Researcher: The target is a DUF2285 domain-containing protein from Sphingomonadaceae: MRIKMSEVMDVAPGVGTSVTDYDRRHLALYAALLDADAAQTCWREAAATLMHLDPSNEKAEVCWKSHLERARWIVGDGLADAVAMFGSGSASSA

The starting design is a 93-residue minibinder: SRRIRAIVRGVRSVLRDYRDGKVSPEELKAILRLYIYALLKEADPAEMILYPRDPRFFIRVLRLLEALERYVEEGSSEAERELERAIEEILRD

The predicted pose of the binder on its target:
């Protein structure tokens, strides 16, 4: 599965911020970042291969870290918000 | 647990949305992968094997995790049937 990288922001939405259309467009990236993290892939390799960033660029580490932290929040404390935004909305109002 | 059942309801919902054409195959796999991580966070498999509070429920969660991983990887009709059965067994009460 190929990750779509269009319009990747320098910094992901902040942890605790409600799930947005940006998150929905980057679900594949979030999953890939979590996979790489579970496999203990170093951040330079993850940023280069998954995000197409130059790891020598100072912004690359910030970009990678913020998106990984966003993904972690989504599968943890933000999961209810994510379900509401990504599905038909049937679970969000309960 | 209640949180685990909520995640499983999310899995069922996104599968329904996929069948309805509301979710692309790529989105489905990404969402299911995120749900696998959420389940692993809520249900540490090693701890569940060693010190289960509800052994039957946690065995169902382990089978669900296996079915999810298989479905994401293979996408076969057999994997889909196992996934649906695993969901049903968790949510029937």
């Amino acid at each position: 599965m190929r990750i779509k990288m269009s319009e990747v922001m320098d910094v992901a939405p902040g942890v605790g911020t409600s799930v947005t259309d940006y998150d929905r467009r980057h679900l594949a990236l979030y999953a890939a970042l979590l996979d790489a993290d579970a496999a203990q892939t170093c951040w330079r390799e993850a940023a280069a291969t998954l995000m197409h960033l130059d790891p020598s660029n100072e912004k690359a580490e910030v970009c990678w870290k913020s998106h990984l932290e966003r993904a972690r929040w989504i599968v943890g404390d933000g999961l209810a918000d994510a379900v509401a935004m990504f599905g038909s909305g049937s679970a969000s109002s309960a | 647990s209640r949180r685990i059942r909520a995640i499983v309801r999310g899995v069922r919902s996104v599968l329904r949305d996929y069948r309805d054409g509301k979710v692309s195959p790529e989105e489905l796999k990404a969402i299911l992968r995120l749900y696998i991580y959420a389940l692993l966070k809520e249900a540490d498999p090693a701890e569940m094997i060693l010190y289960p509070r509800d052994p039957r429920f946690f065995i169902r969660v382990l089978r669900l995790l296996e079915a999810l991983e298989r479905y994401v990887e293979e996408g076969s009709s057999e994997a889909e049937r196992e996934l649906e059965r695993a969901i049903e067994e968790i949510l029937r009460d």

Where do they meet?

Modeller: Mainly on two helical stretches of the target, R24 to D35 and I74 to G87, which the binder covers with its first two helices. All structures and binding outcomes here are computed, not measured. Each trial is compared with the baseline, the best design so far.

Researcher: The first trial pairs I7L with E26K. Binder I7, in helix 1, rests on target L79, while E26, in helix 2, grazes target M1. What happens?

Modeller: The pair is predicted to weaken binding and is dropped. No reliable pose emerges, so either the altered shape or the reversed charge could be responsible.

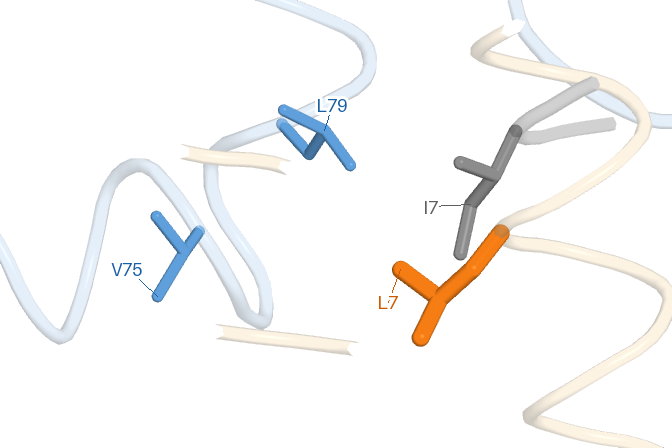
I7L near target V75 and L79, with the old side chain gray, the new one orange and target residues blue. Dashes in these pictures mark polar contacts in a single prediction; the description keeps to bonds found in a majority of the models.

Researcher: What about D17I with K41R? D17, in helix 1, touches target G87 and hydrogen-bonds to the S88 backbone. K41, in helix 2, contacts target G76.

Modeller: This variant is predicted to bind worse and is set aside. Its placement is uncertain, leaving no contacts to explain why.

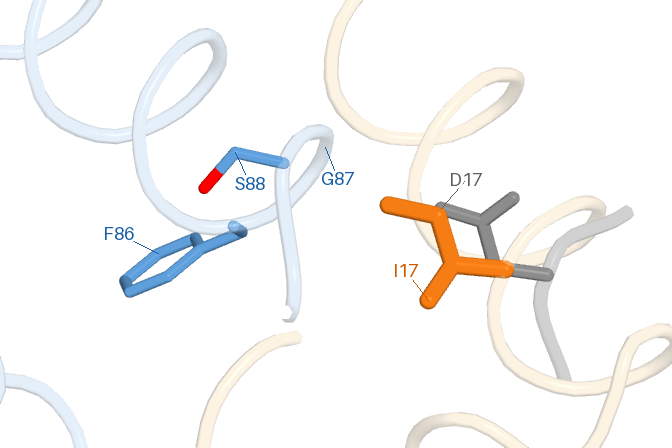
D17I near target F86, G87 and S88.

Researcher: And I7T with D17A, at the positions facing target L79 and G87?

Modeller: Predicted binding weakens, so the start remains the baseline. Both side chains shrink and may bury less surface, but there is no dependable pose to check.

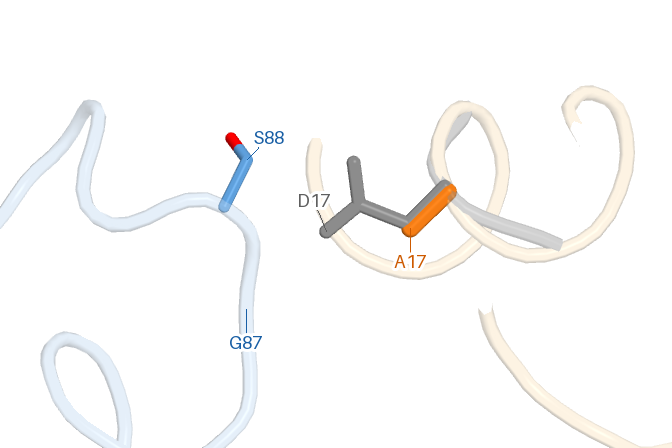
D17A overlaid on the baseline's pose, near target G87 and S88.

Researcher: Take D17F with R53L. D17 has its G87 and S88 contacts, and R53, in a loop, has no lasting target contact.

Modeller: The combination is predicted to bind better and becomes the baseline. F17 lies against target V83, F86 and G87, a patch that plausibly suits a ring more than a carboxylate. The pose shifts: binder K22 gains a backbone hydrogen bond to target R24 and touches G87, while binder A38 leaves L79 and K41 leaves G76. L53 stays clear of the target, though its contribution cannot be excluded.

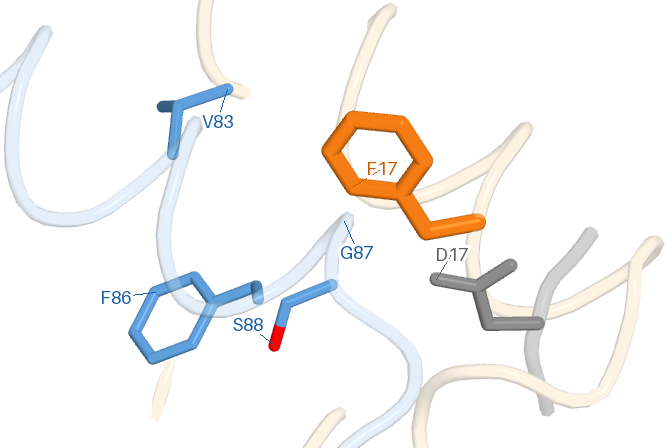
D17F near target V83, F86, G87 and S88.

Researcher: How does D93A fare? The binder's terminal aspartate makes no steady contact with the target.

Modeller: It is predicted to bind far worse, with no trustworthy pose, and D93 stays. The contacts do not explain this.

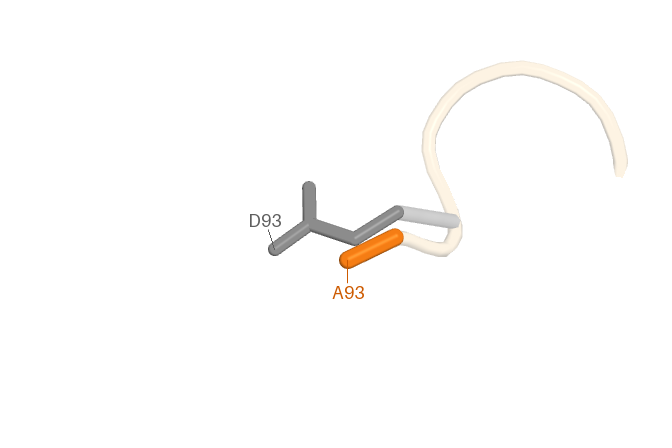
D93A overlaid on the baseline's pose, with no target residue close enough to draw.

Researcher: Consider F17Y with Y37H. F17 covers target V83, F86 and G87, and Y37, in helix 2, meets target L34, A38 and V75.

Modeller: These replacements are predicted to strengthen binding, and both carry forward. Y17 touches F86 and G87. H37 sits against target L34 and D35 and hydrogen-bonds to D35, so a smaller polar ring may fit well beside that acid.

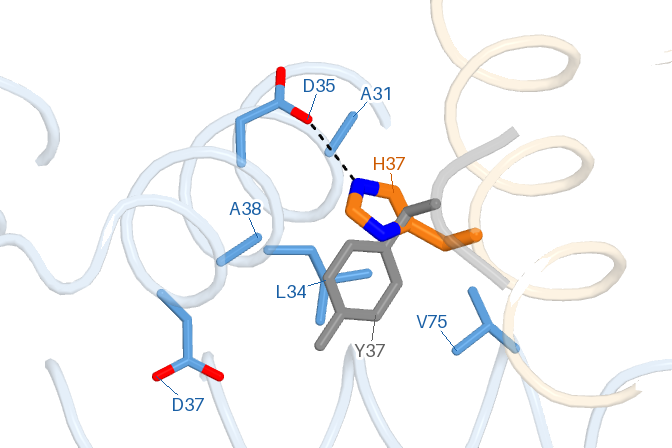
Y37H near target A31, L34, D35, D37, A38 and V75.

Researcher: What does Y17F do alone, given that Y17 contacts target F86 and G87?

Modeller: Predicted binding is about the same, so Y17 stays. F17 also reaches V83. Since the two rings perform alike, the preceding gain probably comes from H37.

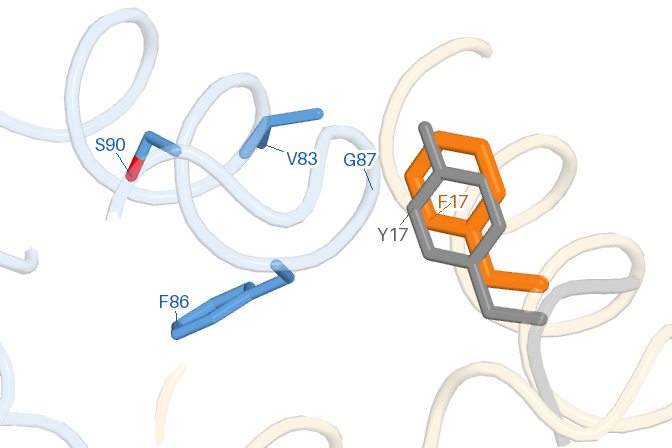
Y17F near target V83, F86, G87 and S90.

Researcher: Now I31L with L34I, both in helix 2. Binder I31 meets target L27 and F86, and binder L34 nestles among target L27, Y30, A31 and V75.

Modeller: The design is predicted to bind far worse and is discarded. L31 keeps both partners, but I34 loses L27 and Y30. Isoleucine branches closer to the backbone and may fill that hollow poorly, although the trial does not separate the two replacements.

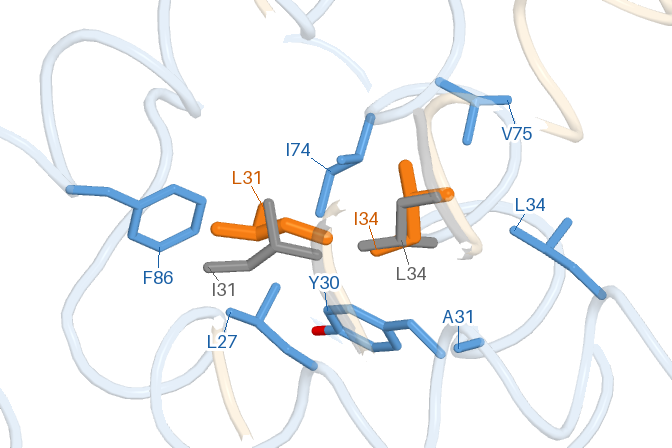
L34I and I31L near target L27, Y30, A31, L34, I74, V75 and F86.

Researcher: What about Y35L? Binder Y35, in helix 2, currently leans on target L79.

Modeller: That is predicted to strengthen binding, giving a new baseline. L35 keeps the L79 contact, and binder Y17 gains a hydrogen bond to the target's V83 backbone. A compact aliphatic side chain may let the helices settle more snugly.

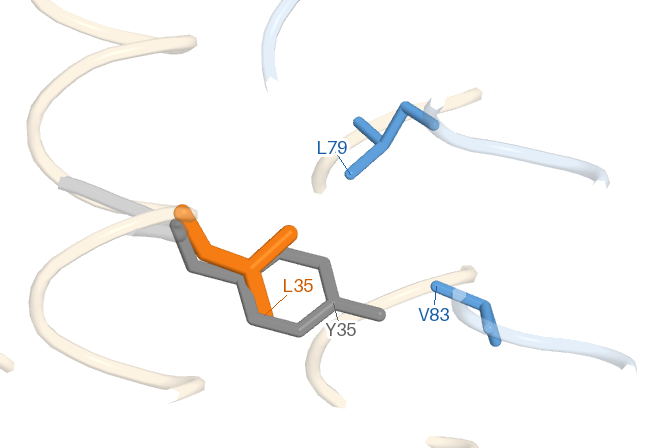
Y35L near target L79 and V83.

Researcher: And I7V with Y17L? I7 rests on target L79, while Y17 covers V83, F86 and G87 and makes that backbone bond.

Modeller: Together they are predicted to weaken binding, and neither is kept. V7 only brushes L79, and L17 retains F86 and G87 but loses V83 altogether. Shorter reach at either position could account for it.

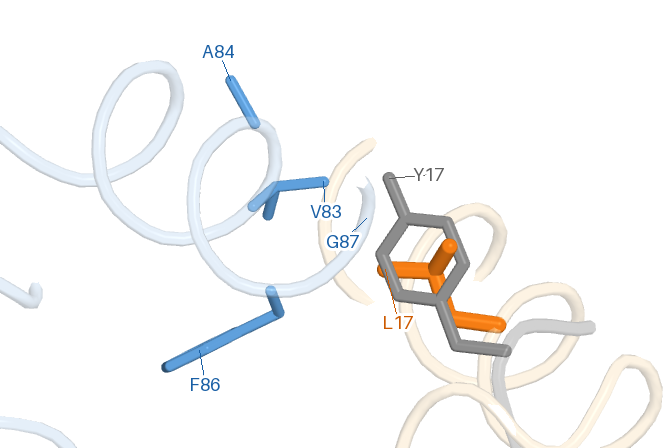
Y17L near target V83, A84, F86 and G87.

Researcher: How does Y17F compare on this baseline, where the hydroxyl has the target's V83 backbone as a partner?

Modeller: Binding is predicted to be essentially unchanged, and Y17 remains. F17 preserves all three packing contacts without the hydrogen bond, suggesting that the ring matters more than the hydroxyl.

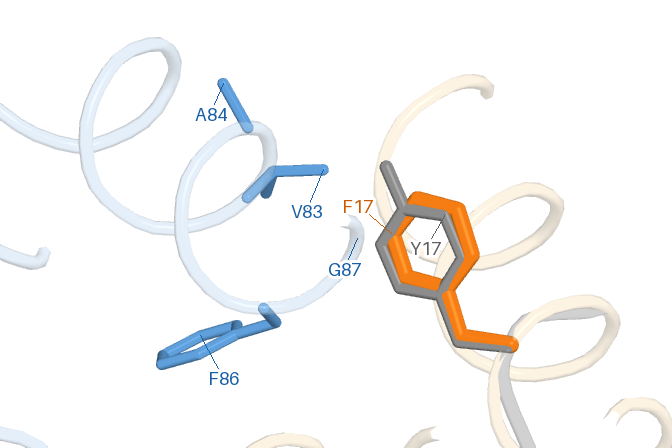
Y17F near target V83, A84, F86 and G87.

Researcher: Take I7M with G21N. I7 contacts target L79, and G21, in a loop, skims target A91.

Modeller: The predictions show no real difference, so the baseline stands. M7 still meets L79, apparently supplying similar nonpolar surface, and N21 remains only marginally in touch with A91.

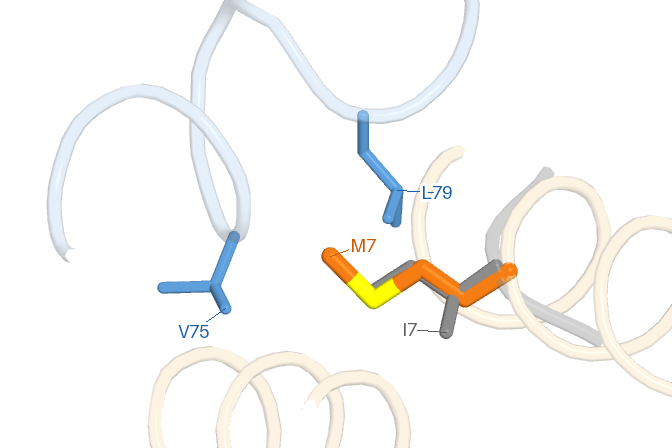
I7M near target V75 and L79.

Researcher: What of G21Y with R33Y? G21 is near target A91. R33, in helix 2, lies on target A31 and forms a salt bridge with D35.

Modeller: This pair is predicted to bind far worse and is not adopted. No reliable pose results. Tyrosine cannot form the salt bridge, a plausible cause, but bulk in place of the loop glycine could also hurt.

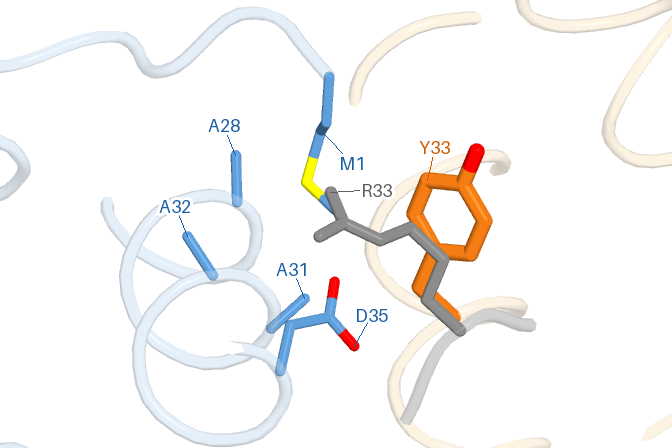
R33Y near target M1, A28, A31, A32 and D35.

Researcher: And G21Y with R33W, replacing that same glycine and salt-bridging arginine?

Modeller: Predicted binding is again far weaker, the placement is unresolved, and the baseline holds. Both trials remove the positive charge and both contain G21Y, so the blame cannot be assigned to position 33 alone.

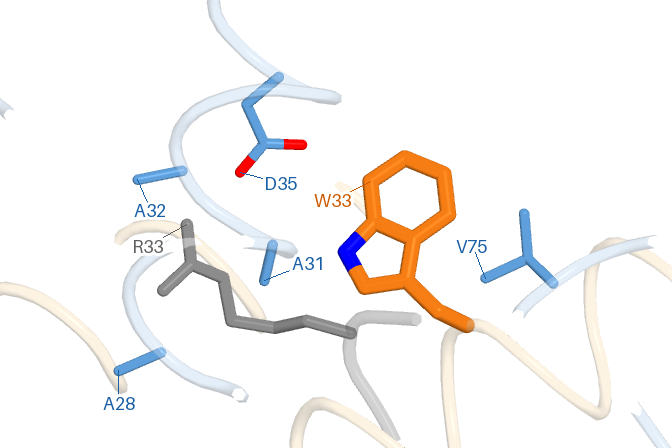
R33W near target A28, A31, A32, D35 and V75.

Researcher: What does A38F do? Binder A38, in helix 2, sits against target V75.

Modeller: It is predicted to bind worse, so alanine stays. F38 reaches V75 and L79, but the pose moves. Binder I7 gains target A80, and binder V14 and V23 gain F86. Meanwhile, Y17 loses V83 and K22 loses its backbone bond to R24. The ring probably needs more room than the original fit allows.

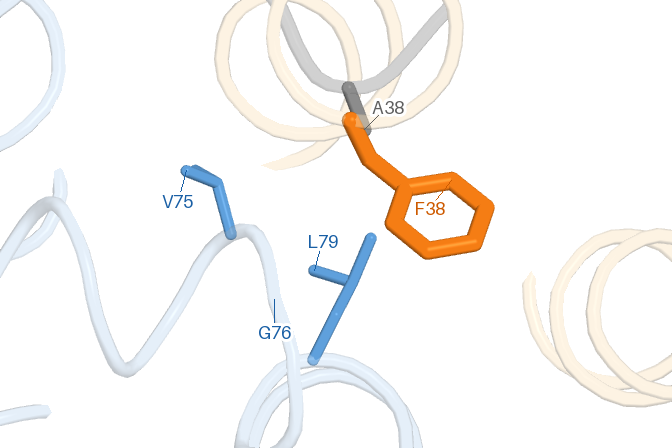
A38F near target V75, G76 and L79.

Researcher: Consider V23M with L35I. V23, in a loop, lightly touches target R24, F86 and A91, and L35 rests on L79.

Modeller: The pair is predicted to bind better and is kept. M23 settles on F86, perhaps thanks to its length, while I35 maintains the L79 contact. Binder R3 gains a hydrogen bond to the target's V75 backbone and binder E27 meets F86, although Y17 loses its hydrogen bond. Neither replacement can be credited alone.

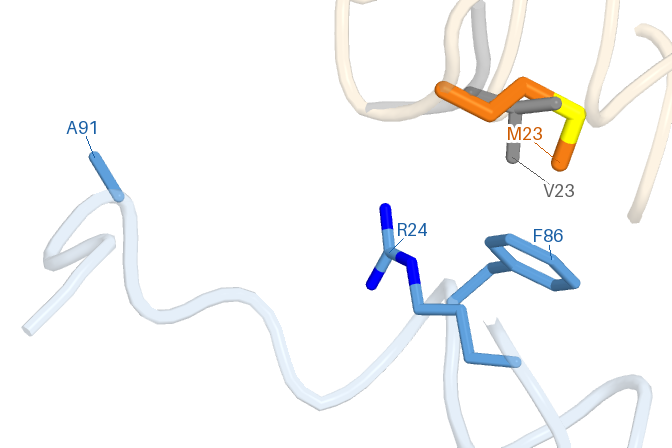
V23M near target R24, F86 and A91.

Researcher: Which design is best overall?

Modeller: That one, carrying D17Y, V23M, Y35I, Y37H and R53L. It has a confidently modelled interface and is predicted to bind far better than the start. Its sequence is: SRRIRAIVRGVRSVLRYYRDGKMSPEELKAILRLIIHALLKEADPAEMILYPLDPRFFIRVLRLLEALERYVEEGSSEAERELERAIEEILRD

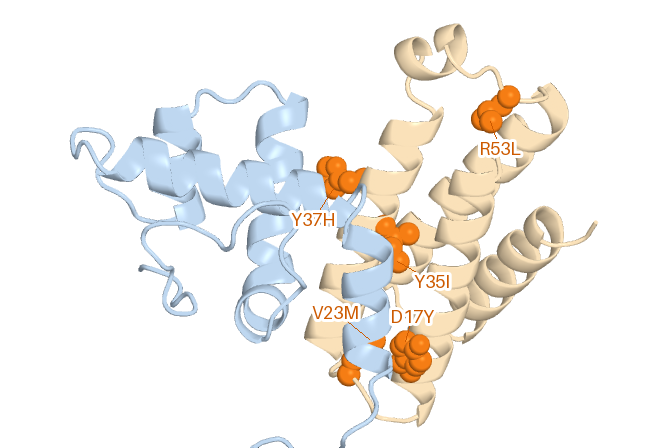
The final complex, with the target pale blue, the binder pale orange and side chains differing from the start as orange spheres.

Researcher: What does this target want from a binder?

Modeller: The predictions favor a fitted nonpolar core with polar partners at its edges. That means an aromatic ring at binder 17 over target V83, F86 and G87, with M23 and I31 also meeting F86. Target L79 suits isoleucine or methionine at 7 and leucine or isoleucine at 35. Leucine at 34 fills the hollow around target L27, Y30, A31 and V75. At the edges, binder R33 and H37 engage target D35, and binder E27 forms a salt bridge with target R24.

The predictions argue against bulk at 38 and, for unexplained reasons, against D93A. From paired replacements only, they also discourage shortening 7 and 17, exchanging the isomers at 31 and 34, and placing aromatics at 21 and 33.